Student: The target is eukaryotic 50S ribosomal protein L23, and the site mixes greasy helical side chains with charged residues and exposed backbone. How does a nanobody cover the first without stranding the rest?

The target sequence: MDKYRIVRHPLTTEHAMKKIEDHNTLVFVCDNRASKPQIKKAVKQLYNVDCIKVNTLIRTDGLKKAYVKLKSEDDALEVANAIGII

The starting nanobody, numbered sequentially rather than by an antibody scheme: QVQLQESGGGLEQPGGSLRLSCATSGVLSNLHGMGWYRQAPGKQRELVATFTIDGVIMYADFVEGRFTISRDNAKNTVYLQMNGLRPEDTAVYYCHALEIDTPRKRYYGYWGQGTQVTVSS

Here is the predicted structure of the unmutated complex.
Amino acid sequence: MDKYRIVRHPLTTEHAMKKIEDHNTLVFVCDNRASKPQIKKAVKQLYNVDCIKVNTLIRTDGLKKAYVKLKSEDDALEVANAIGII
Amino acid sequence: QVQLQESGGGLEQPGGSLRLSCATSGVLSNLHGMGWYRQAPGKQRELVATFTIDGVIMYADFVEGRFTISRDNAKNTVYLQMNGLRPEDTAVYYCHALEIDTPRKRYYGYWGQGTQVTVSS
């Protein structure tokens, strides 16, 4: 199970909320081996959102943080509210 | 109007089991997925488990191996089988449904009233 989970959970930190509000961007914790195309596909499956780009970094705990910027047709704030992260 | 009703919560001992149920009333024409969240006093609400109608399942890391999300053949009831319960699982558990109007890019979340799960020491 852990080996195959691309997207683990959304982040709800203050910085992540600012990304939602200011940059139309959802933030997730992902498996450290997850590629950007895999993350894009997983987020599309989970939430049916179209994204412009995915930026990633590796956290000190070894997991990957992914910034998923949505296309303008999708509203990150509306999605975040509907999926329960705010 | 869509309503979600949780049941199956209660008091259990460590290592015990509970099966939560979530019944849906009303029509969810654009249902995309359903799941369970929980909230302990003084803590943020957190995802426990979710699935999409096309079969993608996601569990929170703290669940690994202990809880199983499922739905019955009627498609109107979602379950959370909770095994190996621990005191830190004590929380109100909420059922959640996500509707997506894909042509209009509109997202709708629905929540139940919650069911209390308490695991004593």
């Amino acid at each position: 199970m852990d080996k195959y989970r691309i997207v683990r959970h959304p982040l709800t930190t203050e910085h992540a909320m600012k990304k939602i509000e200011d940059h139309n961007t959802l933030v997730f914790v992902c498996d450290n081996r997850a590629s950007k195309p895999q993350i894009k596909k997983a987020v599309k499956q989970l939430y049916n959102v179209d994204c412009i780009k995915v930026n990633t970094l590796i956290r000190t705990d070894g997991l990957k943080k992914a910034y998923v910027k949505l296309k303008s047709e999708d509203d990150a704030l509306e999605v975040a509210n509907a999926i329960g992260i705010i | 109007q869509v309503q979600l009703q949780e049941s199956g919560g209660g008091l259990e001992q460590p290592g015990g089991s509970l099966r939560l149920s979530c019944a849906t009333s009303g029509v969810l024409s654009n249902l995309h997925g359903m799941g369970w969240y929980r909230q302990a006093p003084g803590k943020q609400r957190e995802l426990v488990a979710t699935f999409t109608i096309d079969g993608v399942i996601m569990y929170a890391d703290f669940v690994e191996g202990r809880f199983t999300i499922s739905r019955d053949n009627a498609k109107n009831t979602v379950y959370l089988q909770m095994n190996g319960l621990r005191p830190e699982d004590t929380a109100v558990y909420y059922c959640h449904a996500l509707e997506i109007d894909t042509p209009r890019k509109r997202y709708y979340g629905y929540w139940g009233q919650g069911t209390q799960v308490t695991v004593s020491s």

Tutor: Initially, its CDR2 loop lies against the target's Leu46, while CDR3 spans the target's Asn48 loop and the helix bearing Glu78 to Ile83. All structures and binding effects here are a model's predictions, plausible guesses rather than measurements.

Student: In CDR2, Thr52 rests on the target's Leu46. Should I expect arginine in place of Thr52 to leave binding intact, or change it?

Tutor: Change it, much for the worse by prediction. No reliable pose emerges. A long, charged side chain probably suits this greasy spot poorly.

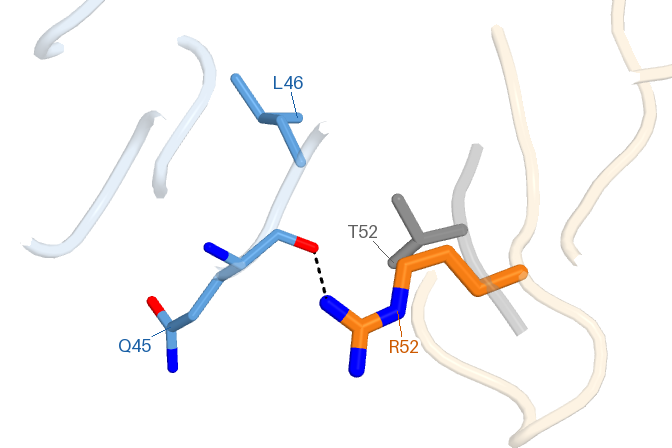
Arginine in place of Thr52 near target Gln45 and Leu46, with the old side chain gray, the new one orange and target residues blue. Dashes in these pictures mark polar contacts in a single prediction; the text counts only contacts that most of the models share.

Student: In CDR3, Gly109 grazes the target's Ala82. Where does the variant with aspartate in place of Gly109 land relative to the baseline, our best design so far?

Tutor: Far below it in predicted binding, with no dependable pose. A carboxylate may lose water there without gaining a partner.

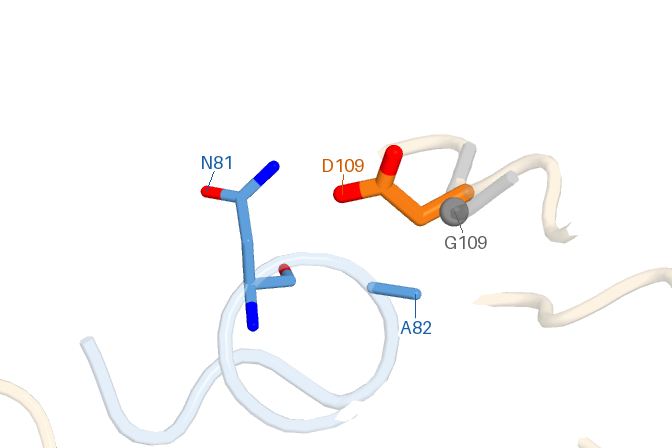
Aspartate in place of Gly109, near target Asn81 and Ala82.

Student: CDR3's Tyr107 packs against the target's Val49, Glu78 and Val79, and hydrogen-bonds to Asn48, Asp74 and Glu78. Tell me if leucine in place of Tyr107 compromises binding.

Tutor: Yes, predicted binding is compromised. Leucine trades those contacts for packing on target Tyr47 and Ala82, so it may sit less well against the helix.

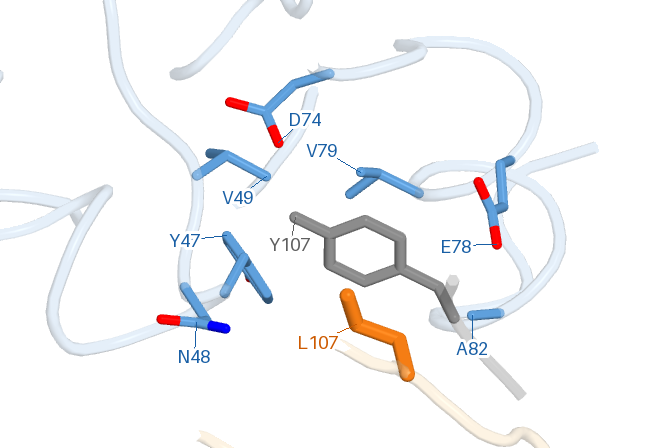
Leucine in place of Tyr107, with target Tyr47, Asn48, Glu78, Val79 and Ala82.

Student: Would proline in place of Tyr107, with those same contacts at stake, likely compromise the binder's hold?

Tutor: Unlikely; the predicted hold stays about the same, and the baseline stands. Proline lacks the hydrogen bonds but packs on target Glu78, Val79 and Ala82, suggesting that fit against this helix can make up for them.

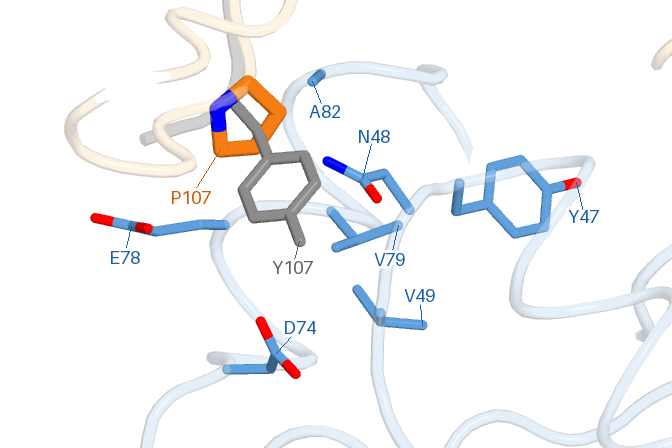
Proline in place of Tyr107, with target Glu78, Val79 and Ala82.

Student: In CDR3, Thr102 hydrogen-bonds to the target's Asn48, while Tyr108 and Gly109 brush its Ala82. What is the expected outcome of valine in place of Thr102, leucine in place of Tyr108 and glutamate in place of Gly109?

Tutor: Probably greatly diminished binding, with no trustworthy pose. The acid at 109 recalls the aspartate, but no single replacement can be blamed.

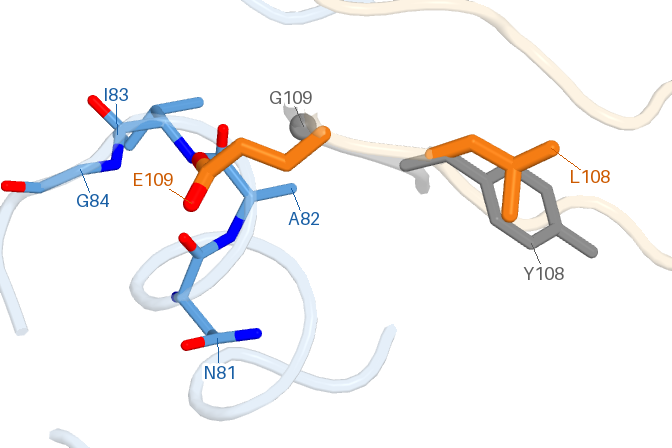
Glutamate in place of Gly109 and leucine in place of Tyr108, overlaid on the baseline pose near target Asn81 to Gly84.

Student: With phenylalanine in place of Gly109, which only skims target Ala82, does the variant retain less affinity than the baseline?

Tutor: Yes, far less is predicted. The model settles on no convincing pose, leaving no contacts to explain why.

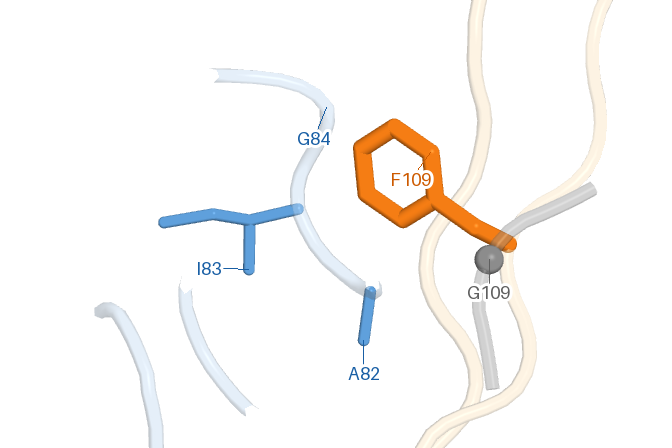
Phenylalanine in place of Gly109, near target Ala82, Ile83 and Gly84.

Student: Should I expect tyrosine in place of Gly109, at that same slight contact, to leave binding intact or change it?

Tutor: Leave it about intact, by prediction, so we keep the baseline. Tyrosine packs on target Asn81 and Ala82, while binder Arg106 loses its salt bridge to target Glu78. Bulk alone therefore seems not to explain phenylalanine's result.

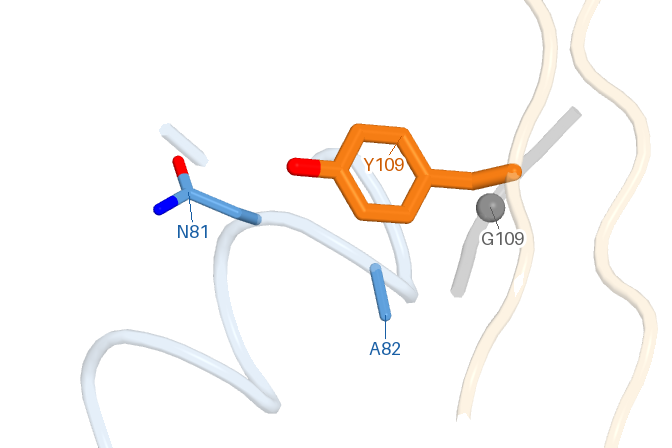
Tyrosine in place of Gly109, with target Asn81 and Ala82.

Student: CDR1's Gly33 and CDR2's Ile53 make no steady contact, while CDR2's Val56 lies on target Gln45 and Leu46. Where does a variant land with phenylalanine in place of Gly33, proline in place of Ile53 and glycine in place of Val56?

Tutor: Above the baseline in predicted binding, so all three carry forward. Phe33 packs on target Leu46 and Tyr47, Pro53 joins it on Leu46, and Gly56 just grazes Arg5. Binder Asp54 gains a salt bridge to target Arg5, though binder His32 loses its hydrogen bonds to the target backbone. Better cover of the greasy patch plausibly helps, but the credit is shared.

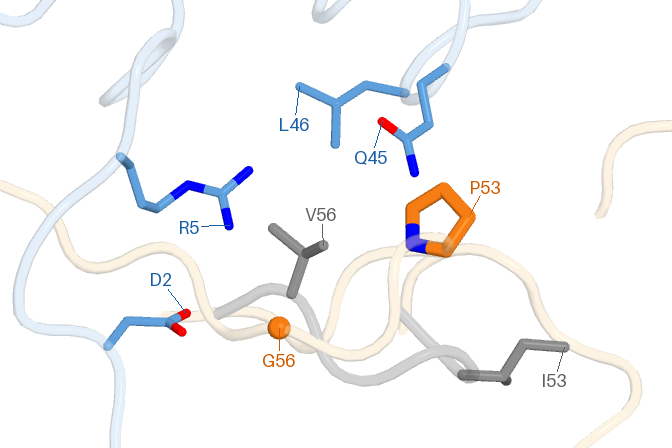
Glycine in place of Val56 and proline in place of Ile53, with the old binder overlaid on the new pose near target Arg5, Gln45 and Leu46.

Student: Thr52 still rests on target Leu46. Tell me if lysine in place of Thr52 compromises binding.

Tutor: Yes, predicted binding is severely compromised. Lysine touches target Leu46 and Tyr4 and hydrogen-bonds to Tyr4's backbone, but binder Asp54 loses its bridge to Arg5. As with arginine, length and charge seem disruptive here.

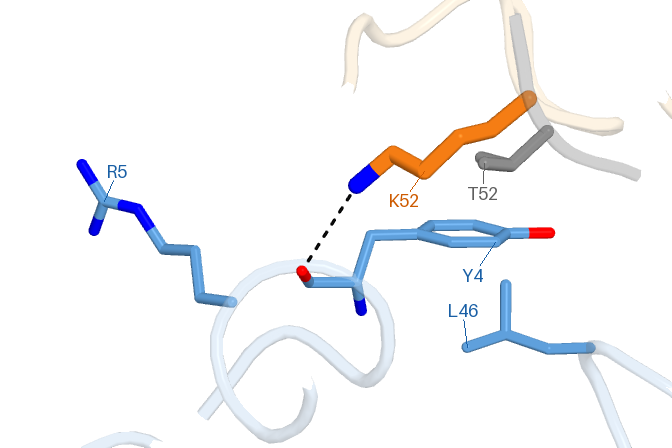
Lysine in place of Thr52, with target Tyr4, Arg5 and Leu46.

Student: Besides Thr52 on target Leu46, CDR2 has Tyr59, now barely reaching target Arg8 and His9. Would valine in place of Thr52 with arginine in place of Tyr59 likely compromise the hold?

Tutor: Unlikely; the hold is predicted to tighten, and this becomes the baseline. Val52 keeps the Leu46 contact, and binder Arg59 forms a salt bridge with target Asp2. Shedding a hydroxyl beside leucine and pairing charges could each help.

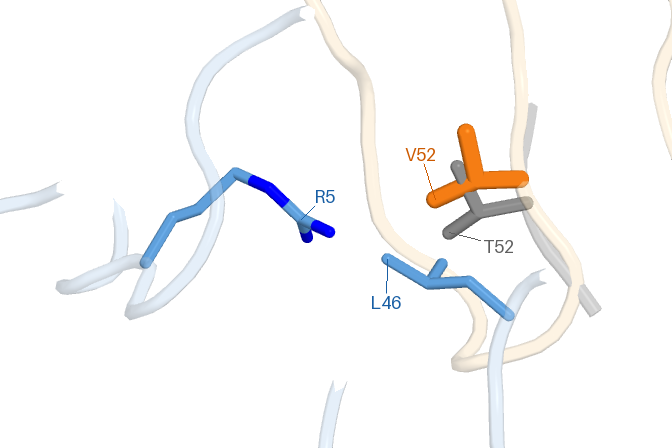
Valine in place of Thr52, with target Arg5 and Leu46.

Student: CDR2's Met58 packs on target Leu46, and Arg59 pairs with target Asp2. What is the expected outcome of phenylalanine in place of Met58 with tyrosine in place of Arg59?

Tutor: Probably much diminished binding. Phe58 only brushes target Tyr4 and Arg8, Tyr59 has no steady partner, and binder Val52 leaves Leu46. Lost packing, the lost salt bridge or both may be responsible.

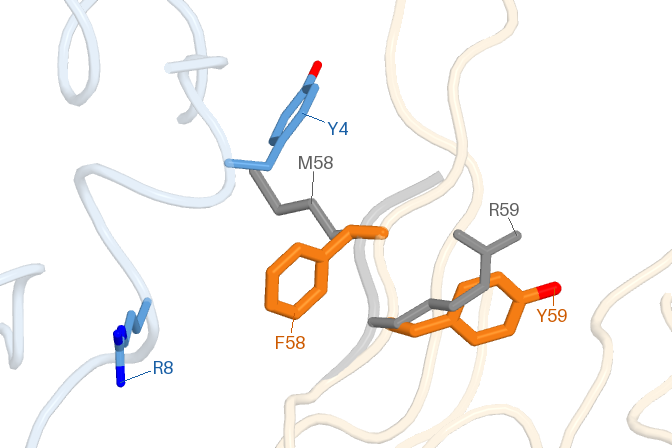
Phenylalanine in place of Met58 and tyrosine in place of Arg59, with the old binder overlaid on the new pose near target Tyr4 and Arg8.

Student: Phe33 covers target Leu46 and Tyr47, Pro53 touches Leu46, and Arg59 bridges to Asp2. With alanine in place of Phe33, isoleucine in place of Pro53 and tyrosine in place of Arg59, does the variant retain less affinity?

Tutor: Yes, much less by prediction. Ala33 and Ile53 make no lasting contact, and Tyr59 lies on target Arg5, which loses its bridge to binder Asp54. Binder His32 regains its hydrogen bonds, apparently too little to offset the combined losses.

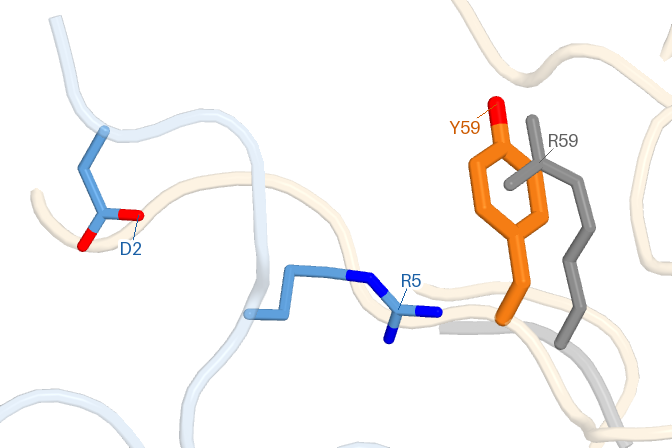
Tyrosine in place of Arg59, with target Asp2 and Arg5.

Student: Thr102 packs on target Asn48 and bonds to it through its own backbone. Tyr107 now bonds to the backbone of target Tyr47 and Asn48 and packs on Glu78, Val79 and Ala82. Should I expect phenylalanine in place of Thr102 with valine in place of Tyr107 to change binding?

Tutor: Yes, much for the worse, the model predicts. Both keep their packing but lose their hydrogen bonds. Proline managed without such bonds at 107 in the starting design, so the cause remains uncertain.

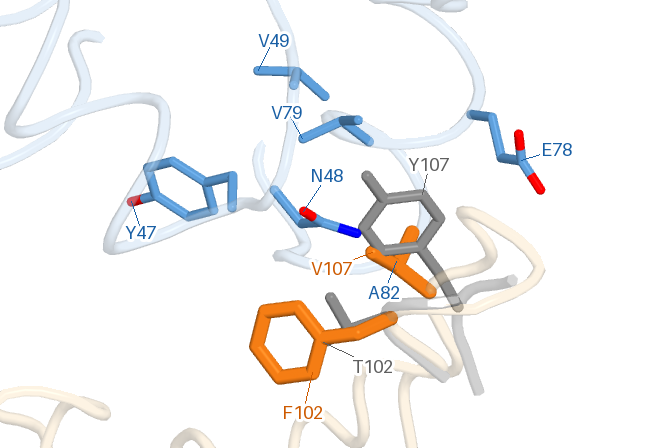
Valine in place of Tyr107 and phenylalanine in place of Thr102, with target Asn48, Glu78, Val79 and Ala82.

Student: Met58 sits on target Leu46. Where does the variant with arginine in place of Met58 land?

Tutor: Far below the baseline in predicted binding. Arginine reaches the backbone of target Val7 and Arg8, and the pose shifts. The binder's framework residues Tyr37 and Arg45 lose their hydrogen bonds to the backbone of target Ile83 and Gly84. Trading nonpolar packing for a polar contact seems to pull the interface out of register.

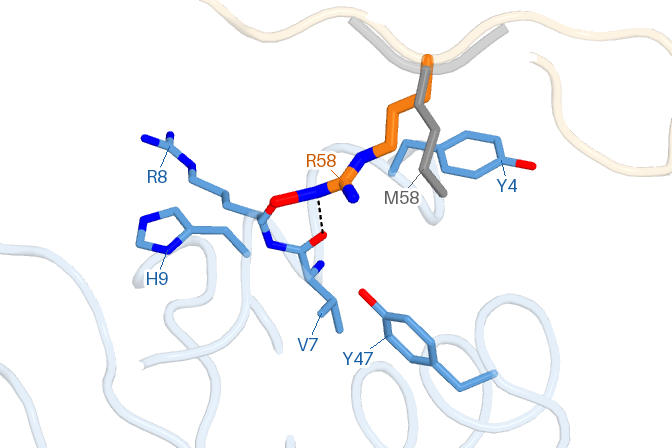
Arginine in place of Met58, with the old binder overlaid on the new pose near target Val7 and Arg8.

Student: Gly56 hardly touches target Arg5. Tell me if tyrosine in place of Gly56 compromises binding.

Tutor: Yes, heavily, according to the prediction. Tyrosine packs on Arg5, but binder Pro53 leaves target Leu46 and binder Leu98 leaves target Ile83. The loop may need glycine's small size or backbone freedom.

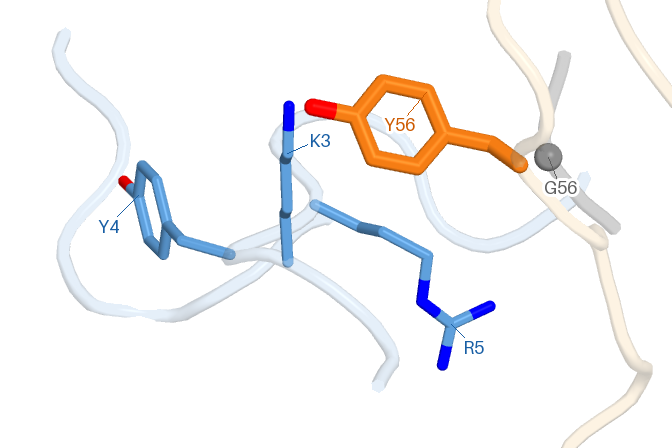
Tyrosine in place of Gly56, with target Lys3, Tyr4 and Arg5.

Student: Pro53 touches target Leu46, Asp54 pairs with target Arg5, and Tyr107 lies against the Glu78 helix. Would valine in place of Pro53, asparagine in place of Asp54 and aspartate in place of Tyr107 likely compromise the hold?

Tutor: Yes, likely by a wide margin, and no credible pose is predicted. Removing a paired charge and putting an acid near target Glu78 are both suspects, but the effects cannot be separated.

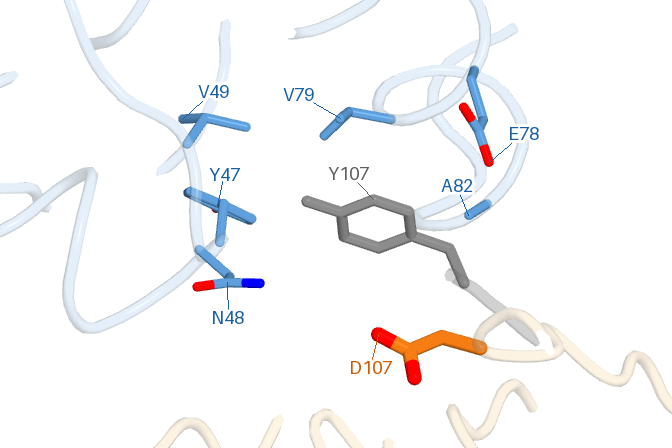
Aspartate in place of Tyr107, overlaid on the baseline pose near target Tyr47, Asn48, Glu78 and Val79.

Student: What is the expected outcome of glutamate in place of Asp54, the partner of target Arg5?

Tutor: Probably diminished binding. Glutamate pairs with target Lys3 instead, and binder Pro53 comes off Leu46. The charge is unchanged, so the extra reach presumably matters.

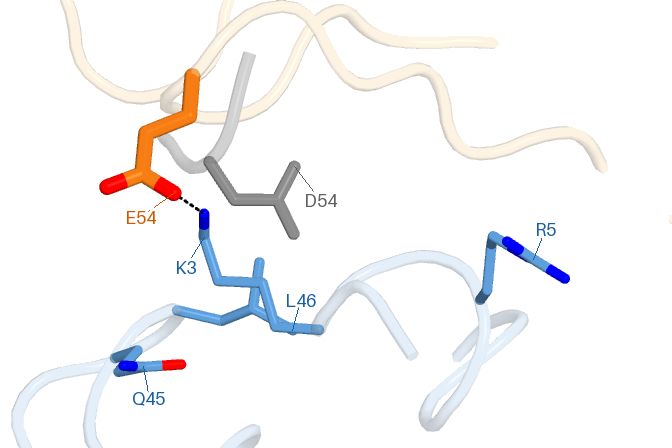
Glutamate in place of Asp54, with target Lys3, Arg5 and Leu46.

Student: Gly109 still just brushes target Ala82. With alanine in place of Gly109, does the variant retain less affinity?

Tutor: No, it is predicted to hold more, and becomes the baseline. The methyl packs on Ala82, and binder Ile100 gains contact with target Asn48, although binder Leu98 leaves Ile83. A small nonpolar group probably fills the gap with little disturbance.

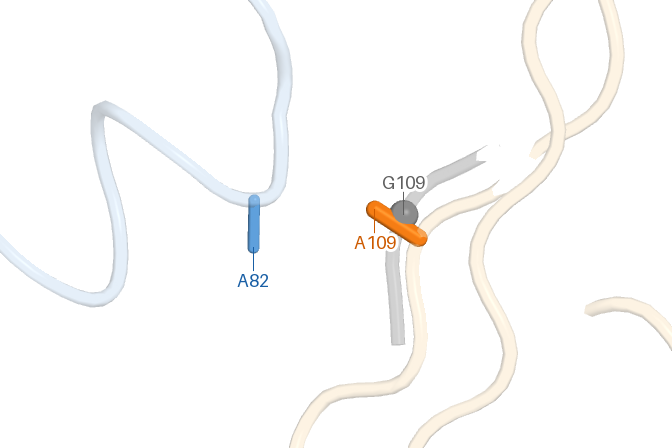
Alanine in place of Gly109, with target Ala82.

Student: Which design is best overall?

Tutor: That one, carrying Phe33, Val52, Pro53, Gly56, Arg59 and Ala109. Its predicted binding is far better than the starting design's, and the modelled interface is confident.

The final sequence: QVQLQESGGGLEQPGGSLRLSCATSGVLSNLHFMGWYRQAPGKQRELVATFVPDGGIMRADFVEGRFTISRDNAKNTVYLQMNGLRPEDTAVYYCHALEIDTPRKRYYAYWGQGTQVTVSS

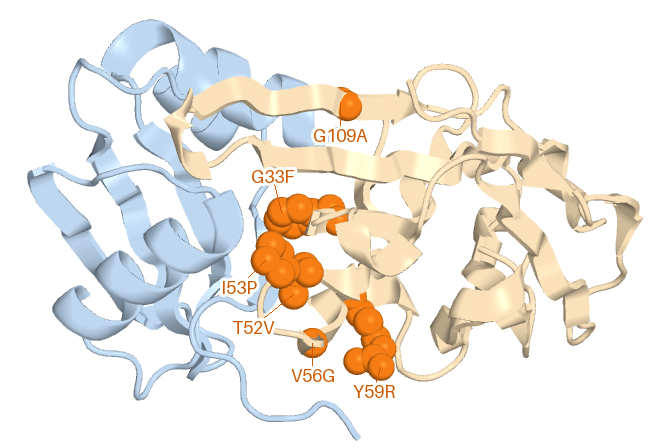
The final complex, with the target pale blue, the binder pale orange and side chains that differ from the start as orange spheres.

Student: So what does this target want from a binder?

Tutor: The predictions favor nonpolar cover for target Leu46, supplied by Phe33, Val52, Pro53 and Met58, with glycine at 56. Beside it, they favor matched charges: binder Asp54 with target Arg5, and binder Arg59 with target Asp2. Several of these choices arrive together, so their individual worth is uncertain.

Across the site, they favor close packing on the target's Glu78 to Ala82 stretch, with tyrosine at binder position 107, where proline is comparable in the starting design, and alanine at 109. Binder Ile100 and Thr102 hold target Asn48, and Lys105 pairs with target Asp50 and Asp74. Binder Tyr37, Arg45 and His96 hydrogen-bond to the target backbone from Ala82 to Gly84, though none is varied here.

The predictions disfavor long positive side chains at binder positions 52 and 58, tyrosine at 56, a longer acid at 54, leucine at 107, and aspartate or phenylalanine at 109. A new contact seems a poor bargain when it costs the packing around target Leu46.